The site on this GyrI-like domain-containing protein from Campylobacterales poses a mixed chemical problem. Its helices present aromatic and aliphatic side chains that favor burial, while nearby loops and strands carry carboxylates and backbone groups that need polar partners if they give up water. The binder is a nanobody. All structures and binding changes described here are computational predictions, unconfirmed by measurement.

Target sequence: MRYEKVNLSEKLIVGVKDRTSSLLESEYEEAKIPMLWRTYFQSSILSPIPDECENSPAYALYYEYEDGMSAEYSVLVGTEVSQTKNIKNEYEHTKIQKGEYLRFDASGPLPETVIKLWQDIWKFFEQNKEYERVFRSDFEVYSGEEDVSIYIGIKEV

Starting nanobody: QVQLQESGGGLVQAGGSLRLSCAASGRTISTLDMGWFRQAPGKEREFVAAVQGNNGYTYNADSVKGRFTISRDNAKNTVSLQMNSLKPEDTAVYYCAAKDKSVSGGRSRSYWGQGTQVTVSS

Structure prediction before any mutation:
């Protein structure tokens, strides 16, 4: 599986948040992430996010893990901002932590391509002996019409 | 850049139907979230209905559930809003809007049409 190791600076992310789990996301009627994208569309068009960075892509950020992939975690769908001072009441914020990440890229029809990419990443970490996930923040970036990158926070073992 | 053009608005009696259309140019709509919003005189602009990009899932505001249906035609690059059982309170300017997940030029990641007037007479 192809990946690139990258070092990232901190980014401030503002958007809409919910809590979910892999179990909930496996069930069509219980899944929170598709609804979060719907809420983001509705809210961000009607109530533009203050201080949004020029050329920011949309992010889906995974953080506040209770027990790695086995339990609940937070998801925020949003955009990068230069400051969080002016956040409107309907929005929440978090950050992409400074640190080391593995970037995995894929192209193809969504959401199938991003779902498959996550599955391949999970298999990668089951077999990989060089890197350990840190479970601080991990995120998806949509860089083209059908292009997605997933960034996984890591440390070397 | 995405450009959006609404059509199909007009005057209709209560209980009647209209079909709005939104033609997109500059890009295929299959990867865009698209929807309809409306603004009545003296009120804030509100959400009406949307269709999600690649998966095609739709959703409606509660105030129009069962009466309005959003649909997408990828071959014509259009999104339509079928409005049935119209009420005077549906009177508003209806706007087509689109949003792109990807980097596509900072301030313009959301796109709006010019709006089309719908007037429902009692």
């Amino acid at each position: 599986m192809r990946y690139e190791k990258v070092n990232l600076s901190e980014k401030l992310i503002v958007g809409v948040k919910d809590r979910t789990s892999s179990l909930l996301e496996s069930e069509y009627e219980e899944a929170k992430i598709p609804m979060l994208w719907r809420t983001y569309f509705q809210s961000s068009i009607l109530s533009p996010i203050p201080d949004e960075c020029e050329n920011s892509p949309a992010y889906a950020l995974y953080y506040e893990y209770e027990d790695g992939m086995s339990a609940e975690y937070s998801v925020l769908v949003g955009t990068e901002v230069s400051q969080t001072k002016n956040i409107k009441n309907e929005y929440e914020h978090t950050k992409i932590q400074k640190g080391e990440y593995l970037r995995f890229d894929a192209s193809g029809p969504l959401p199938e391509t991003v779902i498959k990419l996550w599955q391949d990443i999970w298999k990668f970490f089951e077999q990989n002996k060089e890197y350990e996930r840190v479970f601080r923040s991990d995120f998806e970036v949509y860089s083209g019409e059908e292009d997605v990158s997933i960034y996984i926070g890591i440390k070397e073992v | 850049q995405v450009q959006l053009q609404e059509s199909g608005g007009g005057l209709v009696q209560a209980g009647g139907s209209l079909r709005l259309s939104c033609a997109a140019s500059g890009r295929t709509i299959s990867t865009l979230d698209m929807g309809w919003f409306r603004q009545a005189p003296g009120k804030e602009r509100e959400f009406v209905a949307a269709v999600q990009g690649n998966n095609g899932y739709t959703y409606n505001a509660d105030s129009v559930k069962g009466r309005f249906t959003i649909s997408r035609d990828n071959a014509k690059n259009t999104v339509s809003l079928q409005m049935n059982s119209l009420k005077p309170e549906d009177t508003a300017v209806y706007y087509c809007a689109a949003k792109d997940k990807s980097v596509s030029g900072g301030r313009s990641r959301s796109y709006w049409g010019q709006g089309t007037q719908v007037t429902v007479s009692s």

Numbering is sequential along each chain and follows no antibody scheme. In the starting model, the nanobody's framework and CDR loops together cover the target's helical Phe41, Ile45 and Leu46. CDR1 reaches target Glu145, CDR2 lies by target Arg38, and CDR3 extends toward target Glu52 and Tyr142.

## Round 1: Y57F and K99L

The predicted verdict on Y57F with K99L is much weaker binding. In the starting design, CDR2 Tyr57 rests against target Tyr28, while CDR3 Lys99 lies across target Tyr40, Phe41 and Ile45 and hydrogen-bonds to Ser44. Phenylalanine lacks the tyrosine hydroxyl, and leucine lacks lysine's reach and amine. The variant cannot be placed reliably on the target, and neither substitution can be blamed alone.

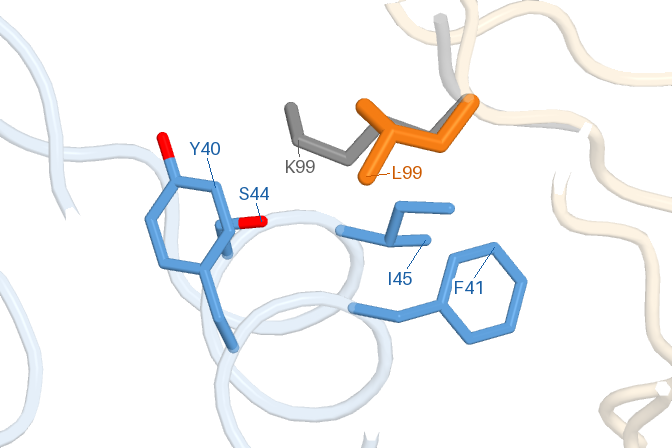
K99L laid onto the earlier pose, with the old side chain gray, the new one orange, and target Tyr40, Phe41, Ser44 and Ile45 blue. Here and below, any dashes link polar atoms that lie close in one sampled model; the text counts only contacts that most of the models share.

## Round 2: A97I and K99L

A97I with K99L enters as a large computed regression from the incumbent, the best design so far. CDR3 Ala97 meets target Ile45 with only a methyl group, so isoleucine may crowd it, although no dependable pose emerges to show this. Suspicion also falls on the repeated removal of binder Lys99.

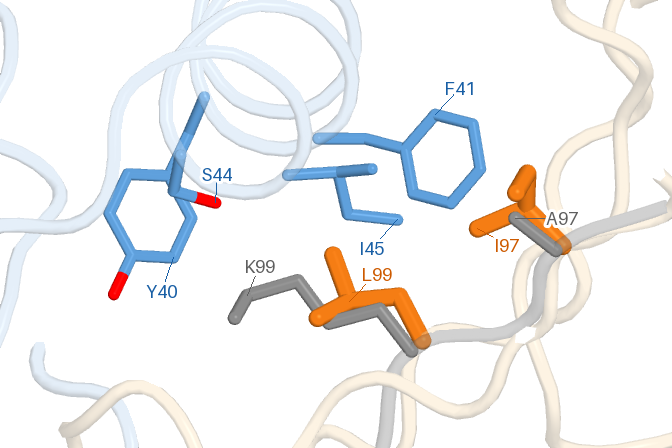
K99L and A97I laid onto the earlier pose, beside target Tyr40, Phe41, Ser44 and Ile45.

## Round 3: Q52W and K99F

Q52W with K99F is expected to lower affinity sharply. CDR2 Gln52 hydrogen-bonds to the backbone of target Pro34 and leans on Arg38. Both substitutions exchange flexible polar chains for bulky rings, and the variant's placement is uncertain. Lysine plausibly suits position 99 by pairing a hydrocarbon stem with a polar tip, but each replacement has come with a second change.

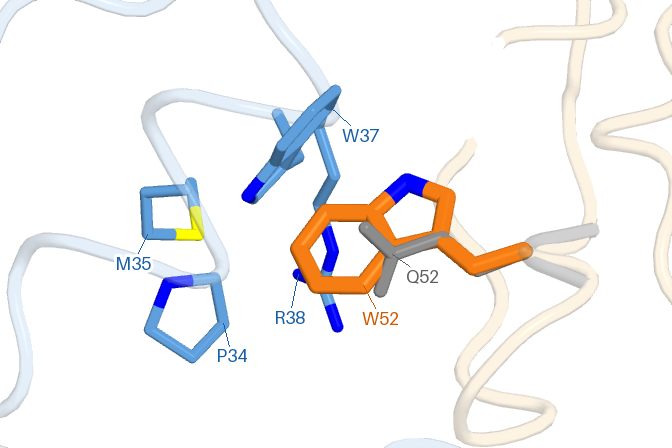
Q52W laid onto the earlier pose, near target Pro34, Met35, Trp37 and Arg38.

## Round 4: R27H and R109H

R27H with R109H appears strongly detrimental to modelled binding. CDR1 Arg27 forms a salt bridge with target Glu145, and CDR3 Arg109 pairs with target Glu52 while bonding to the Ser56 backbone. Histidine is shorter and mostly neutral, and holds no lasting contact at either position. The binder shifts, and its Thr31, Gln52 and Tyr59 lose contacts too, suggesting that one or both arginines help set its orientation.

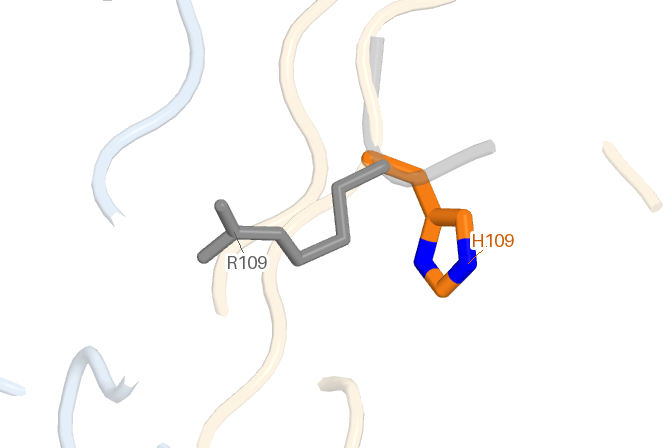
R109H with the old binder laid onto the new pose, and no target residue near enough to draw.

## Round 5: S102H and S110G

The variant with S102H and S110G gains predicted affinity. In CDR3, Ser102 lies along target Tyr142, Ser143 and Gly144, whereas the larger His102 spans Ser143 to Glu145. Binder position 110 only grazes target Ile45 before and after, and binder Tyr59 loses its bond to the target's Arg38 backbone. Histidine's reach is a plausible source of the gain, though this round cannot separate the substitutions. Both pass into the new incumbent.

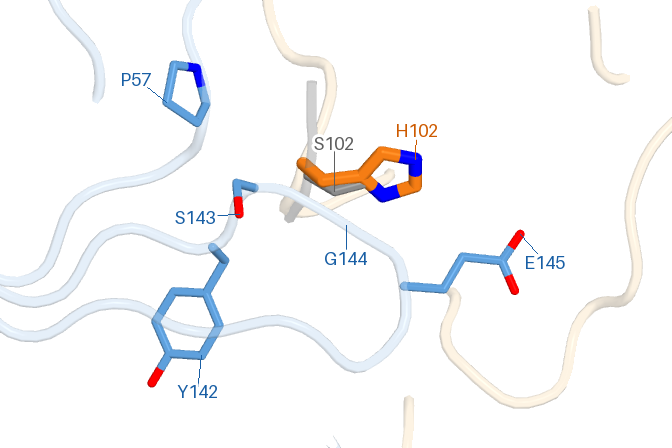
S102H beside target Pro57 and the stretch from Tyr142 to Glu145.

## Round 6: G105D

For G105D, the computed verdict is much poorer binding. This CDR3 position merely brushes target Asn55 as either residue, yet the pose moves and binder Lys101 parts from target Tyr142. The local contacts do not explain the loss. The loop may need glycine's flexibility, or a carboxylate may be unwelcome near target Glu54.

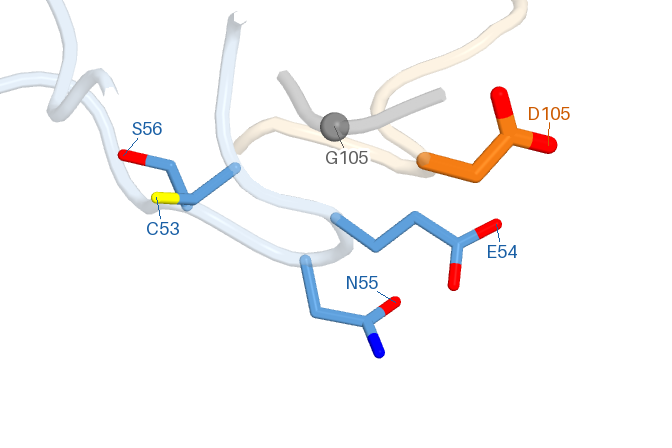
G105D beside target Cys53, Glu54, Asn55 and Ser56.

## Round 7: Y59P

Y59P registers as a predicted regression from the incumbent. CDR2 Tyr59 lies against target Arg38 and Gln42, while proline meets Pro34 and Met35 in a shifted pose. Framework Phe37 and Phe47 find new contacts, but binder Phe37, Arg45 and Asn54 separate from target Ile45, Leu46 and Leu110, respectively. Losing the aromatic ring and constraining the backbone may cost more than the rearrangement returns.

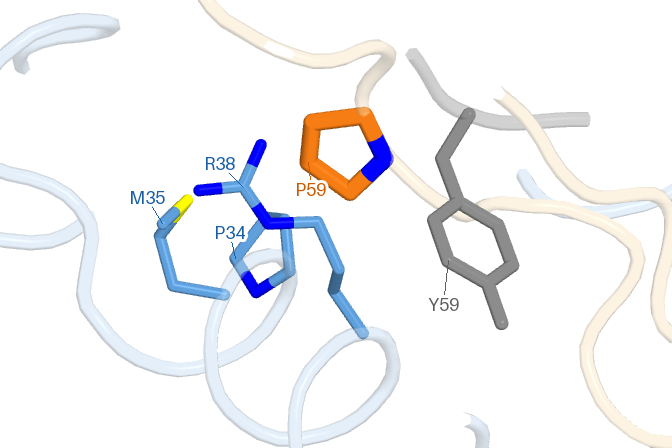
Y59P near target Pro34, Met35 and Arg38, with the old binder laid onto the new pose.

## Round 8: H102S and R109Q

H102S with R109Q is expected to reduce affinity. Serine at binder position 102 recovers target Tyr142 but gives up Glu145. Binder Arg109 has no stable contact in this incumbent's model, and glutamine only skims target Glu52, so a broken salt bridge is not an evident cause. Binder Tyr59 also leaves target Gln42. Each substitution's share is unresolved.

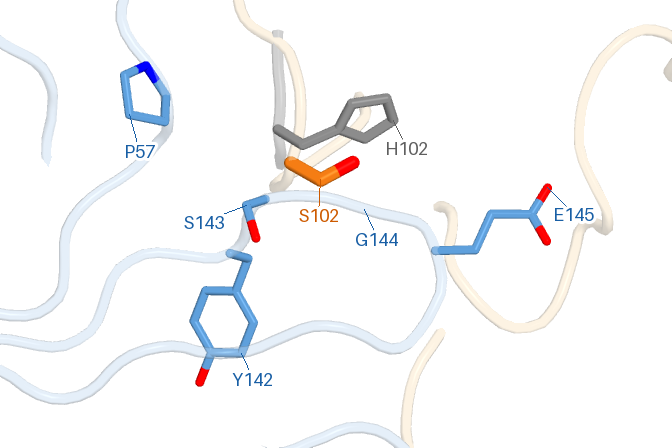
H102S beside target Pro57, Tyr142, Ser143, Gly144 and Glu145.

## Round 9: A98S

A98S appears highly detrimental in the prediction. Either side chain at this CDR3 position has only marginal contact with target Phe41 and Ile45. Farther along the loop, binder Lys101 loses its backbone hydrogen bond with target Ala58, and binder His102 trades target Ser143 for Tyr142. The added hydroxyl may therefore act indirectly, by altering the loop's shape.

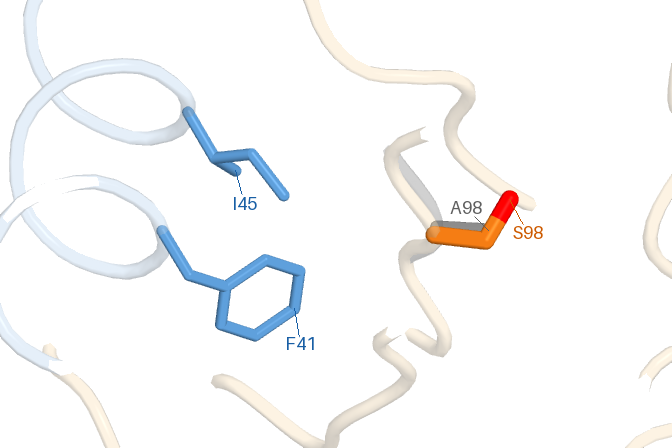
A98S beside target Phe41 and Ile45.

## Round 10: G110N

The G110N variant gains computed affinity. Where glycine scarcely reaches target Ile45, asparagine settles against it. Neighboring binder Arg109 also gains hydrogen bonds to target Thr79 and the Ser56 backbone. The substitution seems both to extend coverage of the hydrophobic patch and to position the arginine. It joins His102 in the new incumbent.

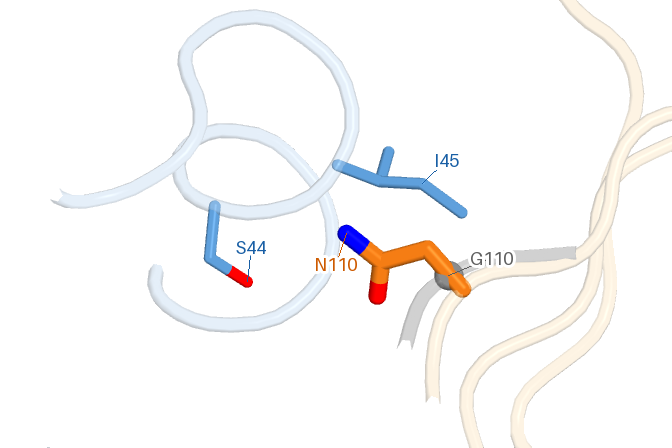
G110N beside target Ser44 and Ile45.

## Round 11: H102S and R109K

The modelled verdict on H102S with R109K is greatly weakened binding. Lysine preserves arginine's salt bridge to target Glu52 and its bonds to Ser56 and Thr79. Binder His102 now spans target Tyr142 to Glu145 and hydrogen-bonds to the Gly144 backbone, whereas serine simply touches Ser143 and Gly144. Binder Gln52 also loses a bond to target Arg38. The contacts point toward position 102 without clearing the lysine.

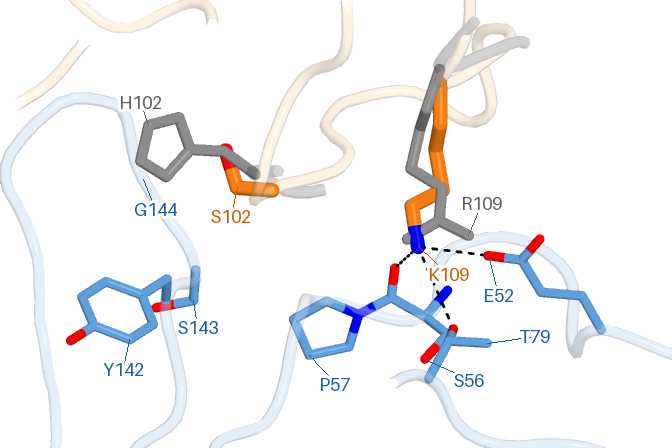
R109K and H102S among target Glu52, Ser56, Pro57, Thr79, Tyr142, Ser143 and Gly144.

## Round 12: D33N and Q52N

D33N with Q52N marks a steep predicted decline from the incumbent. CDR1 position 33 loses its charge but stays against target Phe41. Binder Asn52, a methylene shorter than glutamine, loses the bond to target Arg38 and only brushes Trp37. As the pose shifts, binder Ser30 takes up target Glu145, Arg27 loses its salt bridge there, and framework Arg45 leaves target Leu46. Even conservative substitutions can together reorganize a modelled interface.

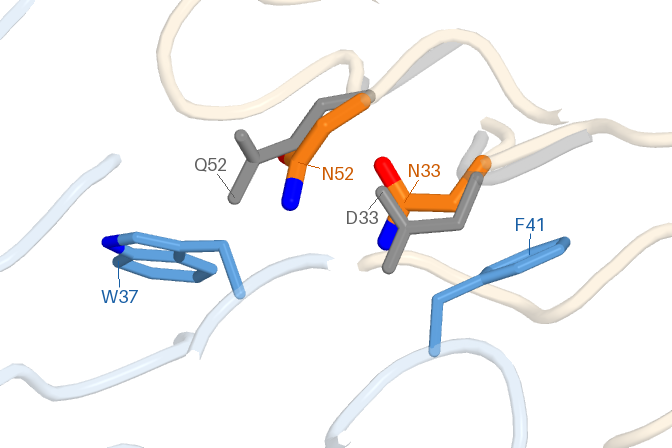
Q52N and D33N near target Trp37 and Phe41, with the old binder laid onto the new pose.

## Round 13: T31I and R109Y

T31I with R109Y is expected to cut affinity severely. CDR1 Thr31 hydrogen-bonds to target Glu145, which an isoleucine side chain cannot do. Tyrosine likewise cannot supply the charge that binder Arg109 offers target Glu52. Either loss could matter, but without a trustworthy pose the new contacts are unknown.

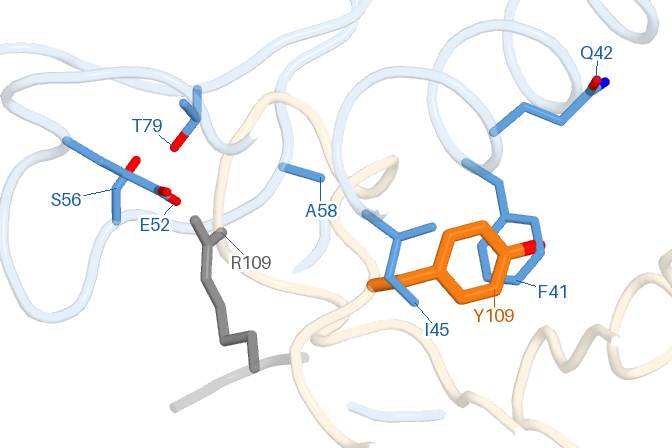
R109Y laid onto the earlier pose, among target Phe41, Gln42, Ile45, Glu52, Ser56, Ala58 and Thr79.

## Round 14: H102S

H102S alone appears strongly detrimental to predicted binding. Serine still touches target Tyr142 and Gly144, but loses Ser143, Glu145 and the hydrogen bond to the Gly144 backbone. Binder Tyr57 also slips off target Arg38. This round isolates the value of His102 in the incumbent, probably because imidazole combines broad contact with a hydrogen bond beyond serine's reach.

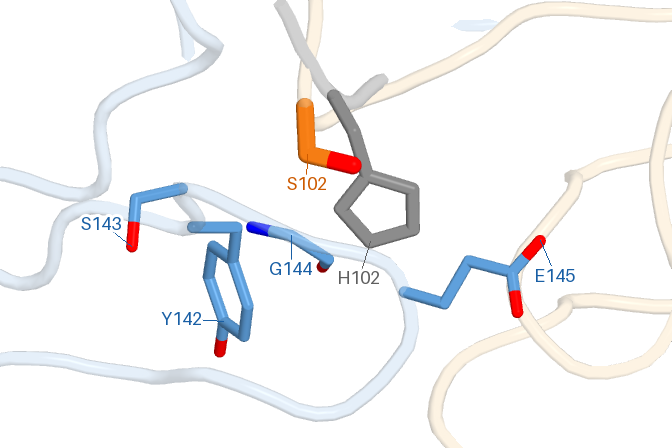
H102S against target Tyr142, Ser143, Gly144 and Glu145.

## Round 15: Y59H and R109Y

The variant with Y59H and R109Y suffers a large loss of predicted affinity. Histidine offers a smaller, more polar ring where binder Tyr59 covers target Arg38 and Gln42, and tyrosine again removes the cation facing target Glu52. No reliable placement is found. R109Y is a reasonable suspect in both variants that carry it, though it is never tested alone.

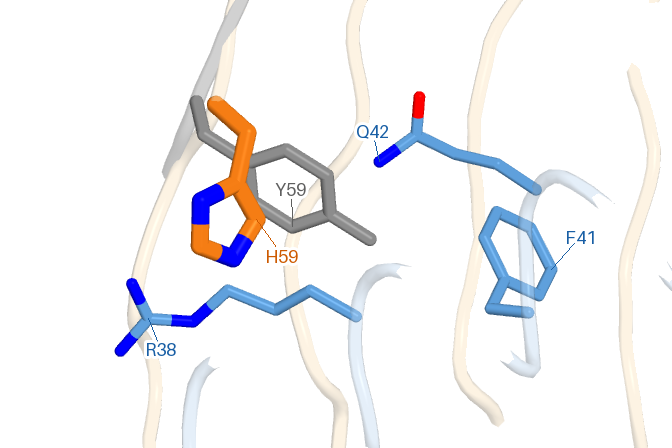
Y59H laid onto the earlier pose, beside target Arg38, Phe41 and Gln42.

## What the target favors

The best design is the incumbent from round 10. It differs from the start by S102H and S110N, the latter reached through glycine, and is predicted to bind far better.

Final sequence: QVQLQESGGGLVQAGGSLRLSCAASGRTISTLDMGWFRQAPGKEREFVAAVQGNNGYTYNADSVKGRFTISRDNAKNTVSLQMNSLKPEDTAVYYCAAKDKHVSGGRSRNYWGQGTQVTVSS

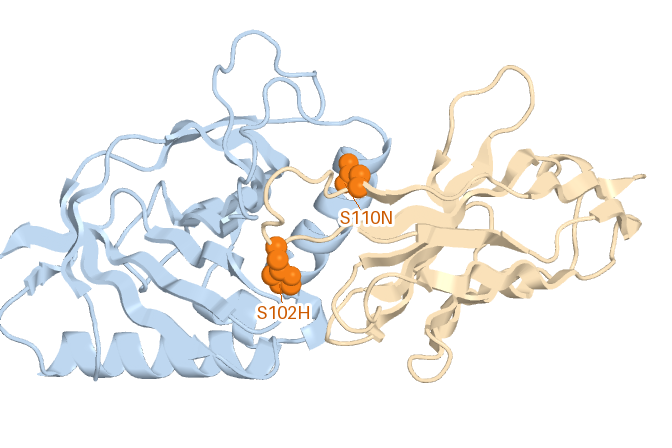
The whole final complex, with the target pale blue, the binder pale orange, and side chains that differ from the start as orange spheres.

The predictions favor a covered hydrophobic center. Binder Phe37 spans target Phe41, Ile45 and Leu46, supported by binder Asp33, Arg45, Ala50, Ala97 and Trp112. Binder Lys99 supplies a long stem against target Tyr40 and Phe41 and a polar tip for Ser44. At position 110, asparagine reaches target Ile45 and is preferred to glycine.

Around that center, they favor polar side chains with sufficient reach. The clearest case is binder His102, along target Tyr142 to Glu145. Paired substitutions suggest, less directly, keeping binder Arg27 and Thr31 for target Glu145, Arg109 for target Glu52, and Gln52 for target Arg38. Binder Tyr59 provides an aromatic face for target Arg38 and Gln42.

The predictions disfavor shortening these polar residues or exchanging them for hydrophobic ones, and they disfavor proline at position 59. They also favor retaining binder Ala98 and Gly105, which hardly meet the target, yet where small polar substitutions carry a large computed cost.